User: The target is a transglycosylase SLT domain-containing protein from unclassified Betaproteobacteria, possibly just one domain of it. The site spans helical residues, including E29, R51, F52, R86 and M96, and loops around L40 and F101. The binder is an antibody Fv, numbered sequentially along each chain.

Target: MGGFVAAAFRAGTAHRVDPLLILAVVAVESRFNPVAESSLGARGLMQVLPRFHQDKLAEHGGDAALLDPVLNIDIGTRILREYLRRTGATESGLQMYGGAFDEPSAQYAGKVLSERARLEQLLARVRRSDA

Starting design: VH: QVQLVQSGAEVKKPGASVKVSCKASGYTFTWLYMHWVRQAPGQGLEWMGEIDPYNGNTNYNEKFNTRVTMTRDTSTSTVYMELSSLRSEDTAVYYCVLLVGFQKHYRPKYWGQGTTVTVSS VL: DIQLTQSPSFLSASVGDRVTITCSASTSIKTLEWYQQKPGKAPKLLIYTVNKLQSGVPSRFSGSGSGTEFTLTISSLQPEDFATYYCHQDYSLPSTFGQGTKLEIK

In silico complex, binder last:
């Protein structure tokens, strides 16, 4: 069992976010690398940028929490929930999460939603084979 | 198109307070952070702080933390910066600055026209 | 606080010159902006994220650098480029600016 998958389902329950959407963001942001760091300092599975989320990081003892896979997914899911609520729509919430606000297309949201669709089909195949 | 329109010039005495407004238009007001930056005559730029208009949360430069208050009114799409206990060294042009984007794709792109605050006896 | 120190503070140059301005950070940072400011005007964003050109800014402007050392380059100076230039970091709060570089016509 992938510990990252279990963490995504726990965070999805806790923060009322679709766990397949969470996993799709993880796939797009880090390809499941828990120690990924971008050239701009975004960190971990959901590529959280510490600059804007110090309120959440202070609850967990600072930026180092972002390299813990479980904490990164929980913190990243809280951020995603906030952006989904702030924008009122999945596409614009995802665009906000990816930082592509003034891009002429919804490229980030498109990548995430395509990955979610792929994961949904994989889950459906697993459920059929278990039957 | 994004516009940031600031309130007019102010002349104040030492010890007074000033409240500068910045009315935003051309985007969804609650989506983007607003910064305040000042520039004393013949001097460089100094960041004073920022506000998230969605929830009112602020981060202030420690230099001003006991004297600065930033607020917003979502019904008028306006942010405010209030500086108290004014000193002559607070004489400056005060700018609101819109941070466009989020996370790893953000930049301080749009600047208000500036508000001159003069503190003199 | 992250201090940004620009070099030079003052530069005299001719139209057509290649101009380089440096910005040194007191600690390693991953992102940096460059602004142009003309007298009586608000600053104008030129470069963000070290090396990305803001829309509408001429391609003769470029940025480079990493760690603690960053540069703004104007490949062929034009009459409208005489201004004061600032570097700026928002990587770590408080956000800070360099002291500025005044570029004047020779």
């Amino acid at each position: 069992m992938g510990g990252f998958v279990a963490a995504a389902f726990r965070a999805g329950t806790a923060h009322r976010v679709d766990p397949l959407l969470i996993l799709a963001v993880v796939a797009v942001e880090s390809r499941f690398n828990p120690v990924a760091e971008s050239s701009l300092g975004a960190r971990g599975l959901m590529q959280v940028l510490p600059r804007f989320h110090q309120d959440k990081l202070a609850e967990h003892g600072g930026d180092a929490a972002l390299l813990d896979p479980v904490l990164n997914i929980d913190i990243g899911t809280r951020i995603l929930r906030e952006y989904l609520r702030r924008t009122g729509a999945t596409e614009s919430g995802l665009q906000m999460y990816g930082g592509a606000f003034d891009e002429p297309s919804a490229q980030y949201a498109g990548k995430v939603l395509s990955e979610r669709a792929r994961l949904e089909q994989l889950l459906a195949r697993v459920r059929r084979s278990d039957a | 198109q994004v516009q940031l329109v600031q309130s007019g010039a102010e002349v104040k005495k030492p010890g007074a307070s000033v409240k500068v407004s910045c009315k935003a238009s051309g985007y969804t007001f609650t989506w983007l952070y607003m910064h305040w930056v000042r520039q004393a005559p013949g001097q460089g730029l100094e960041w004073m702080g920022e506000i998230d208009p969605y929830n009112g949360n602020t981060n202030y430069n420690e230099k001003f933390n006991t004297r600065v208050t930033m607020t917003r009114d979502t019904s008028t799409s306006t942010v405010y910066m209030e500086l108290s206990s004014l000193r002559s060294e607070d004489t400056a042009v005060y700018y609101c600055v819109l941070l466009v984007g989020f996370q790893k794709h953000y930049r301080p792109k749009y600047w208000g026209q500036g508000t001159t605050v003069t503190v003199s006896s | 606080d992250i201090q940004l120190t620009q070099s030079p503070s003052f530069l005299s140059a001719s139209v057509g010159d290649r101009v380089t301005i440096t910005c040194s950070a007191s600690t390693s940072i991953k992102t940096l902006e460059w602004y142009q400011q003309k007298p009586g005007k608000a600053p104008k964003l030129l470069i963000y994220t070290v090396n990305k050109l803001q829309s509408g800014v001429p391609s003769r402007f470029s940025g480079s650098g990493s760690g603690t050392e960053f540069t703004l380059t104007i490949s062929s100076l034009q009459p409208e480029d005489f201004a004061t230039y600032y570097c700026h970091q928002d990587y770590s709060l408080p956000s800070t600016f360099g002291q500025g570089t005044k570029l004047e016509i020779k």

How should I read the results?

Advisor: Every structure is a model, and every effect on binding is predicted by evaluating the modelled interface, not measured. Each round is compared with the working design, the best so far.

User: Round 1 pairs heavy-chain Y54D and Q103A. Y54 lies against target R86, and Q103 hydrogen-bonds to target H53. What happens?

Advisor: The pair is predicted to be deleterious. D54 forms salt bridges with target R85 and R86, but A103 only grazes its neighbours. The new charge pairs may not repay the lost ring and hydrogen bond.

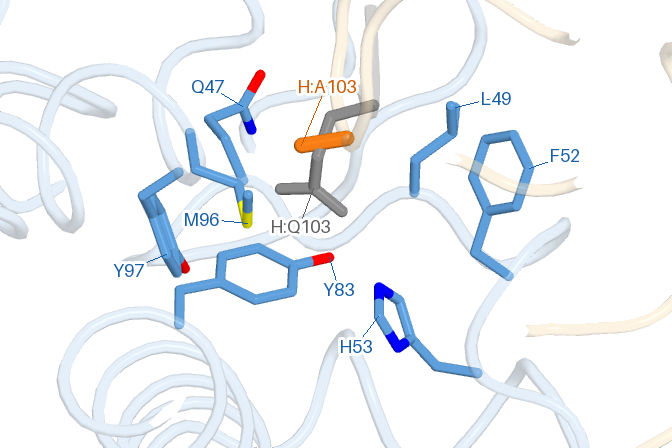
Heavy-chain Q103A near target F52, H53 and Y83, with the old side chain gray, the new one orange and target residues blue. Throughout, dashed lines are the polar contacts of just the one model drawn; only those that persist from model to model count as bonds in the text.

User: Round 2 tries heavy-chain L32D and R107Q. L32 rests on target F101, and R107 forms a salt bridge with target D102.

Advisor: The prediction is strongly deleterious. Neither new residue keeps a steady target contact. Aspartate probably suits an aromatic neighbour poorly, and glutamine lacks the charge to pair with D102.

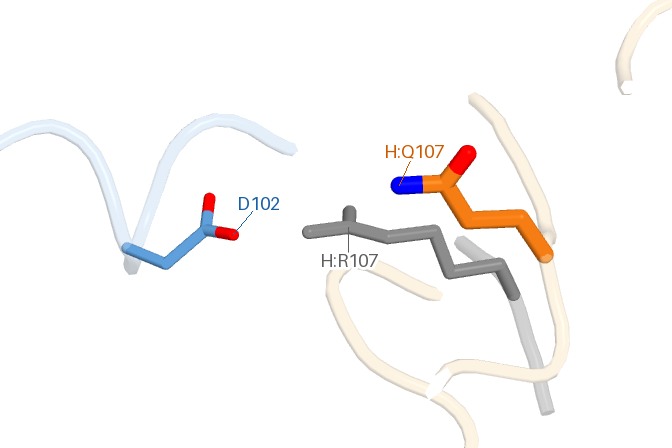
Heavy-chain R107Q beside target D102.

User: What about heavy-chain E50Q and Q103F in round 3? E50 forms a salt bridge with target R51, and Q103 has its bond to target H53.

Advisor: Together they are predicted to be highly deleterious. Q50 keeps only a hydrogen bond to R51, while F103 meets target Y108 in a shifted pose. Either the lost charge or the added bulk could be responsible.

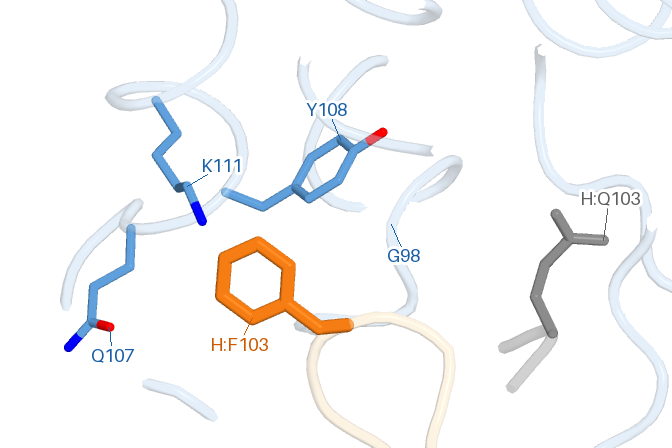
Heavy-chain Q103F near target Q107, Y108 and K111, with the old binder laid onto the new pose.

User: Round 4 brings heavy-chain F102P and H105Y, both in CDR-H3. F102 covers target M96, G99 and F101, and H105 sits against target G99.

Advisor: A deleterious effect is predicted. P102 only skims the surface, and Y105 just brushes target L40. The loop seems to lose its close fit.

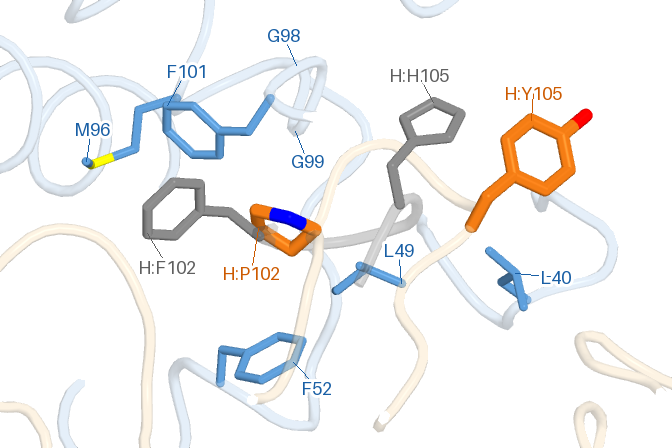
Heavy-chain F102P and H105Y near target L40, M96, G99 and F101.

User: Round 5 combines heavy-chain Y54Q and F102I, replacing the rings against target R86 and the M96, G99 and F101 patch.

Advisor: This is predicted to be markedly deleterious. Q54 still meets R86. I102 contacts target Y83 and M96, and its backbone hydrogen-bonds to Y83, but it leaves G99 and F101. Hydrophobicity alone may not replace a broad, flat ring.

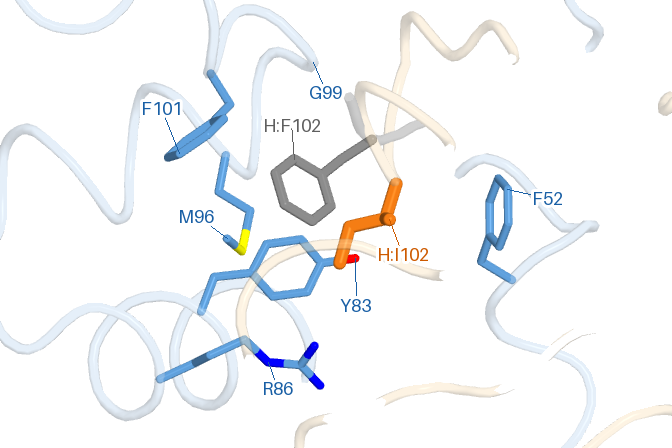
Heavy-chain F102I among target Y83, M96, G99 and F101.

User: In round 6 come heavy-chain D52Y and G101Y. D52 forms a salt bridge with target R86, and G101 lightly touches target G99 and F101.

Advisor: The predicted effect is severely deleterious. No reliable binding pose emerges, so new contacts cannot be read. Charge loss and crowding are both plausible causes.

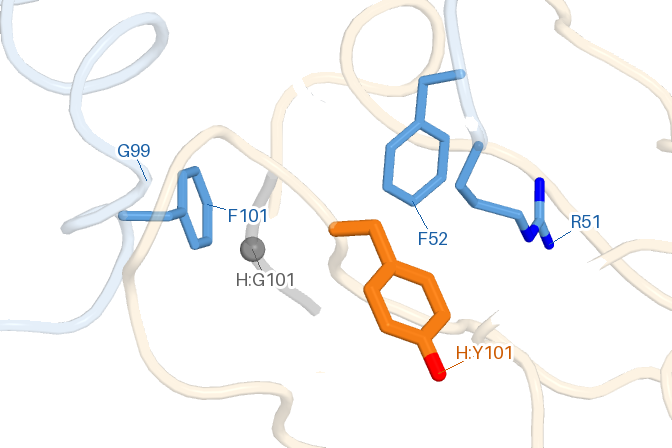
Heavy-chain G101Y near target F52, G99 and F101, with the variant laid onto the earlier design's pose.

User: Round 7 has heavy-chain D52E and Y106F. D52 pairs with target R86, and Y106 lies against target L49 and F52.

Advisor: These are predicted to be deleterious. E52 keeps the salt bridge and F106 keeps the same neighbours, so those contacts do not explain the result.

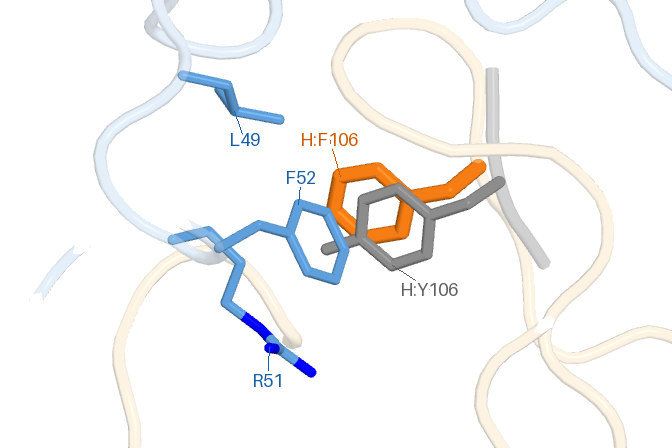
Heavy-chain Y106F beside target L49, R51 and F52.

User: And heavy-chain D52H with Y106L in round 8, again at the contacts with target R86, L49 and F52?

Advisor: That combination is predicted to be strongly deleterious, and its placement on the target is uncertain. Removing both an acid and an aromatic ring may leave too little to anchor the binder.

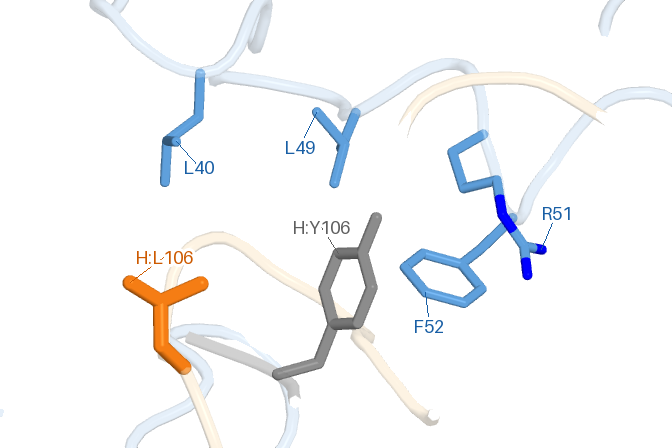
Heavy-chain Y106L near target L49 and F52, with the variant laid onto the earlier design's pose.

User: Round 9 makes heavy-chain T30R and Y33F. T30 grazes target R86, and Y33 leans on target F52.

Advisor: A large deleterious effect is predicted. R30 still only grazes R86, and F33 largely lets go of F52. Like charges near R86 or the missing hydroxyl could contribute, but the contacts hardly explain a drop this big.

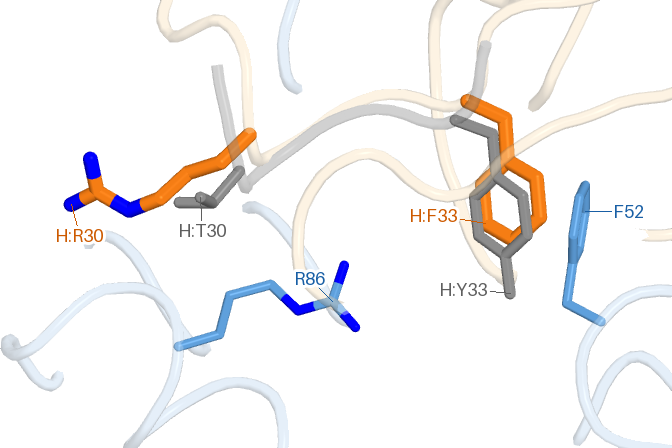
Heavy-chain Y33F and T30R with target F52 and R86.

User: Round 10 joins heavy-chain Y54D and Y106R. These tyrosines meet target R86 and target L49 and F52, respectively.

Advisor: The outcome is predicted to be highly deleterious. D54 again bridges to target R85 and R86, while R106 keeps F52 but loses L49. A charged side chain probably fits that hydrophobic patch poorly.

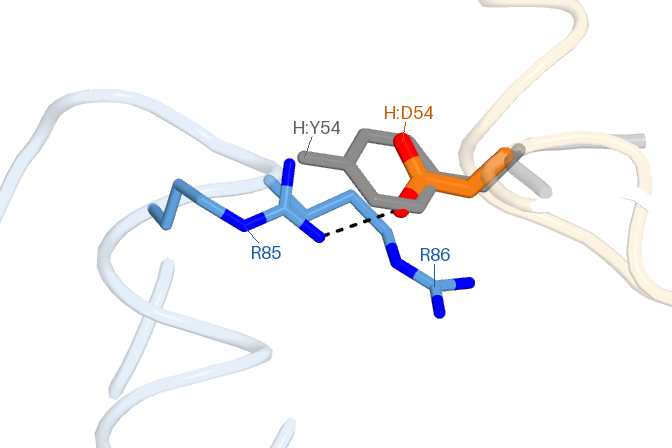
Heavy-chain Y54D beside target R85 and R86.

User: Round 11 tests heavy-chain W31E and Y54Q. W31 spans target T87, M96 and F101, and Y54 flanks target R86.

Advisor: They are predicted to be severely deleterious, with no dependable pose. Glutamate is unlikely to replace tryptophan's broad nonpolar face, though Y54Q may share the blame.

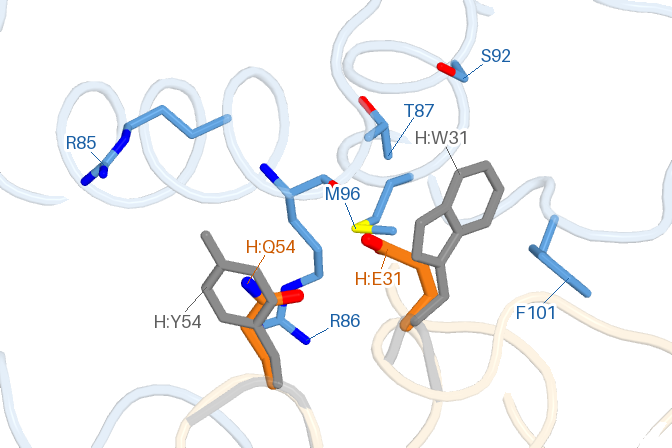
Heavy-chain W31E and Y54Q near target R86, T87, M96 and F101, with the variant laid onto the earlier design's pose.

User: Round 12 uses heavy-chain D52N and F102P. D52 pairs with target R86, and F102 covers target M96, G99 and F101.

Advisor: The prediction is deleterious. N52 has little contact with R86, and P102 settles against target G98, G99 and A100. The lost salt bridge and reduced hydrophobic cover may both matter.

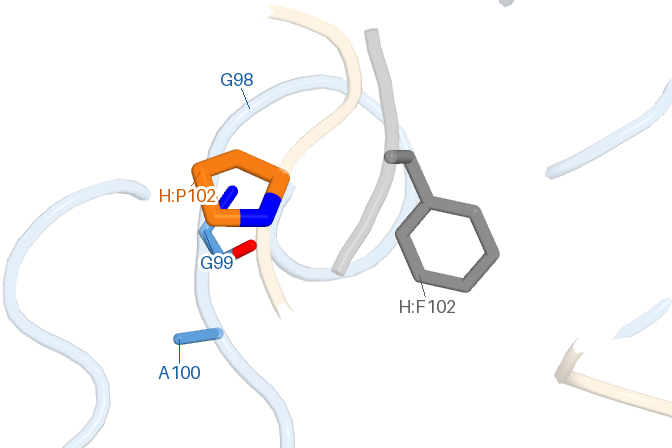
Heavy-chain F102P near target G98, G99 and A100, with the old binder laid onto the new pose.

User: Round 13 pairs heavy-chain V100Y with light-chain T49I. V100 touches target F101, and T49 touches target L40.

Advisor: The pair is predicted to be beneficial, and both mutations enter the working design. Y100 lies against target D102, I49 stays on L40, and heavy-chain F102 adds target Y83. Tyrosine's reach and isoleucine's nonpolar match to leucine may each help, but their effects cannot be separated.

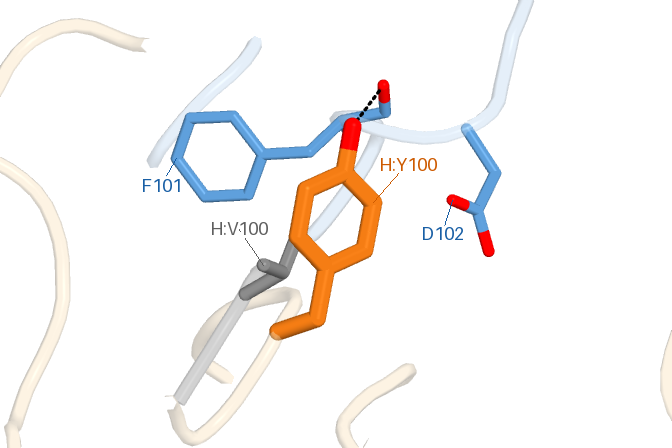
Heavy-chain V100Y beside target F101 and D102.

User: Round 14 tries heavy-chain G101D and light-chain K30R. G101 brushes target F101, and K30 runs along target S39, L40 and G41.

Advisor: This is predicted to be deleterious. R30 adds a salt bridge to target E37 and a hydrogen bond to the target S38 backbone, but approaches the like-charged target R43. D101 only grazes target F52. Repulsion or the loss of glycine's flexibility may outweigh the gains.

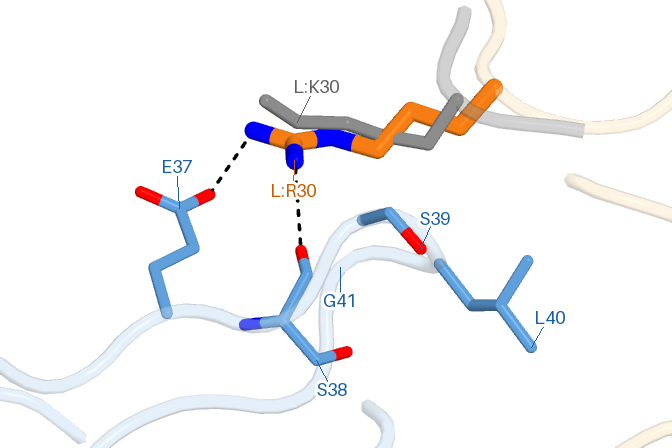
Light-chain K30R along target E37, S38, S39, L40 and G41.

User: Round 15 makes heavy-chain R107K and light-chain Y91F. R107 now only grazes target D102, and Y91 lightly touches target L40, G41, R43 and R51.

Advisor: A deleterious result is predicted. K107 has no steady target contact, F91 stays peripheral, and heavy-chain Y33 loses its hold on target F52. These small shifts give no clear cause.

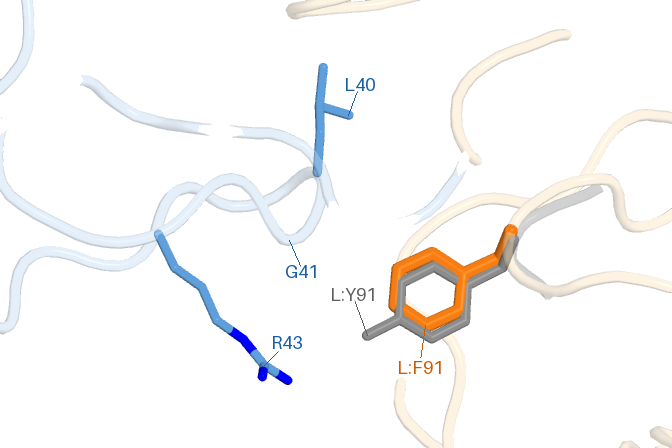
Light-chain Y91F near target L40, G41 and R43.

User: Round 16 has light-chain I49W and Y91T. I49 rests on target L40, and Y91 skims target L40, G41, R43 and R51.

Advisor: These are predicted to be beneficial, and both join the working design. W49 stays against L40, while T91 only brushes R51. Heavy-chain F102 trades target Y83 for Q95 and A100, and heavy-chain Q103 gains target F52, although heavy-chain W31 loses target F101. A broader ring at 49 and less bulk at 91 may together let CDR-H3 settle closer.

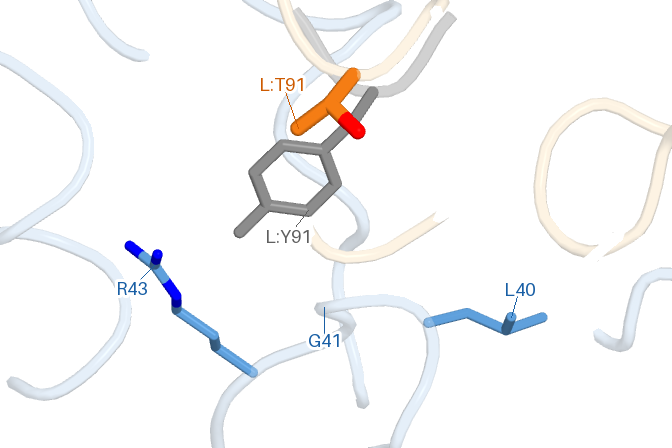
Light-chain Y91T near target L40, G41 and R43.

User: Which design is best overall?

Advisor: The round 16 design, carrying heavy-chain V100Y and light-chain T49W and Y91T relative to the start. Its modelled interface is confident, and it is predicted to bind far better than the starting design.

Final design: VH: QVQLVQSGAEVKKPGASVKVSCKASGYTFTWLYMHWVRQAPGQGLEWMGEIDPYNGNTNYNEKFNTRVTMTRDTSTSTVYMELSSLRSEDTAVYYCVLLYGFQKHYRPKYWGQGTTVTVSS VL: DIQLTQSPSFLSASVGDRVTITCSASTSIKTLEWYQQKPGKAPKLLIYWVNKLQSGVPSRFSGSGSGTEFTLTISSLQPEDFATYYCHQDTSLPSTFGQGTKLEIK

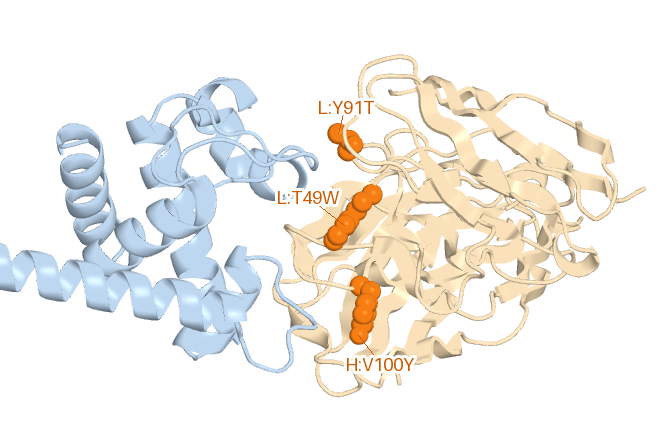
The final complex, with the target pale blue, the binder pale orange and side chains that differ from the start as orange spheres.

User: What does this target want from a binder?

Advisor: The predictions favor nonpolar cover of its hydrophobic patches. Heavy-chain W31, L32, Y100 and F102 cover the target's M96 to D102 stretch, while heavy-chain Y33, L99, Q103 and Y106 surround target F52. Target L40 is well served by a large hydrophobic residue at light-chain 49, paired with small threonine at light-chain 91.

They also favor matched charges. Heavy-chain E50 and light-chain D90 meet target R51, heavy-chain D52 meets target R86 with heavy-chain Y54 alongside, heavy-chain K104 meets target E29, and light-chain K30 meets target E37.

They disfavor removing the acids at heavy-chain 50 and 52, putting charges at heavy-chain 31, 32 or 106, and replacing heavy-chain Y54, G101 or F102. Extra salt bridges do not guarantee a predicted gain, and even conservative swaps can cost. Because the mutations come in pairs, these preferences remain inferences about any single position.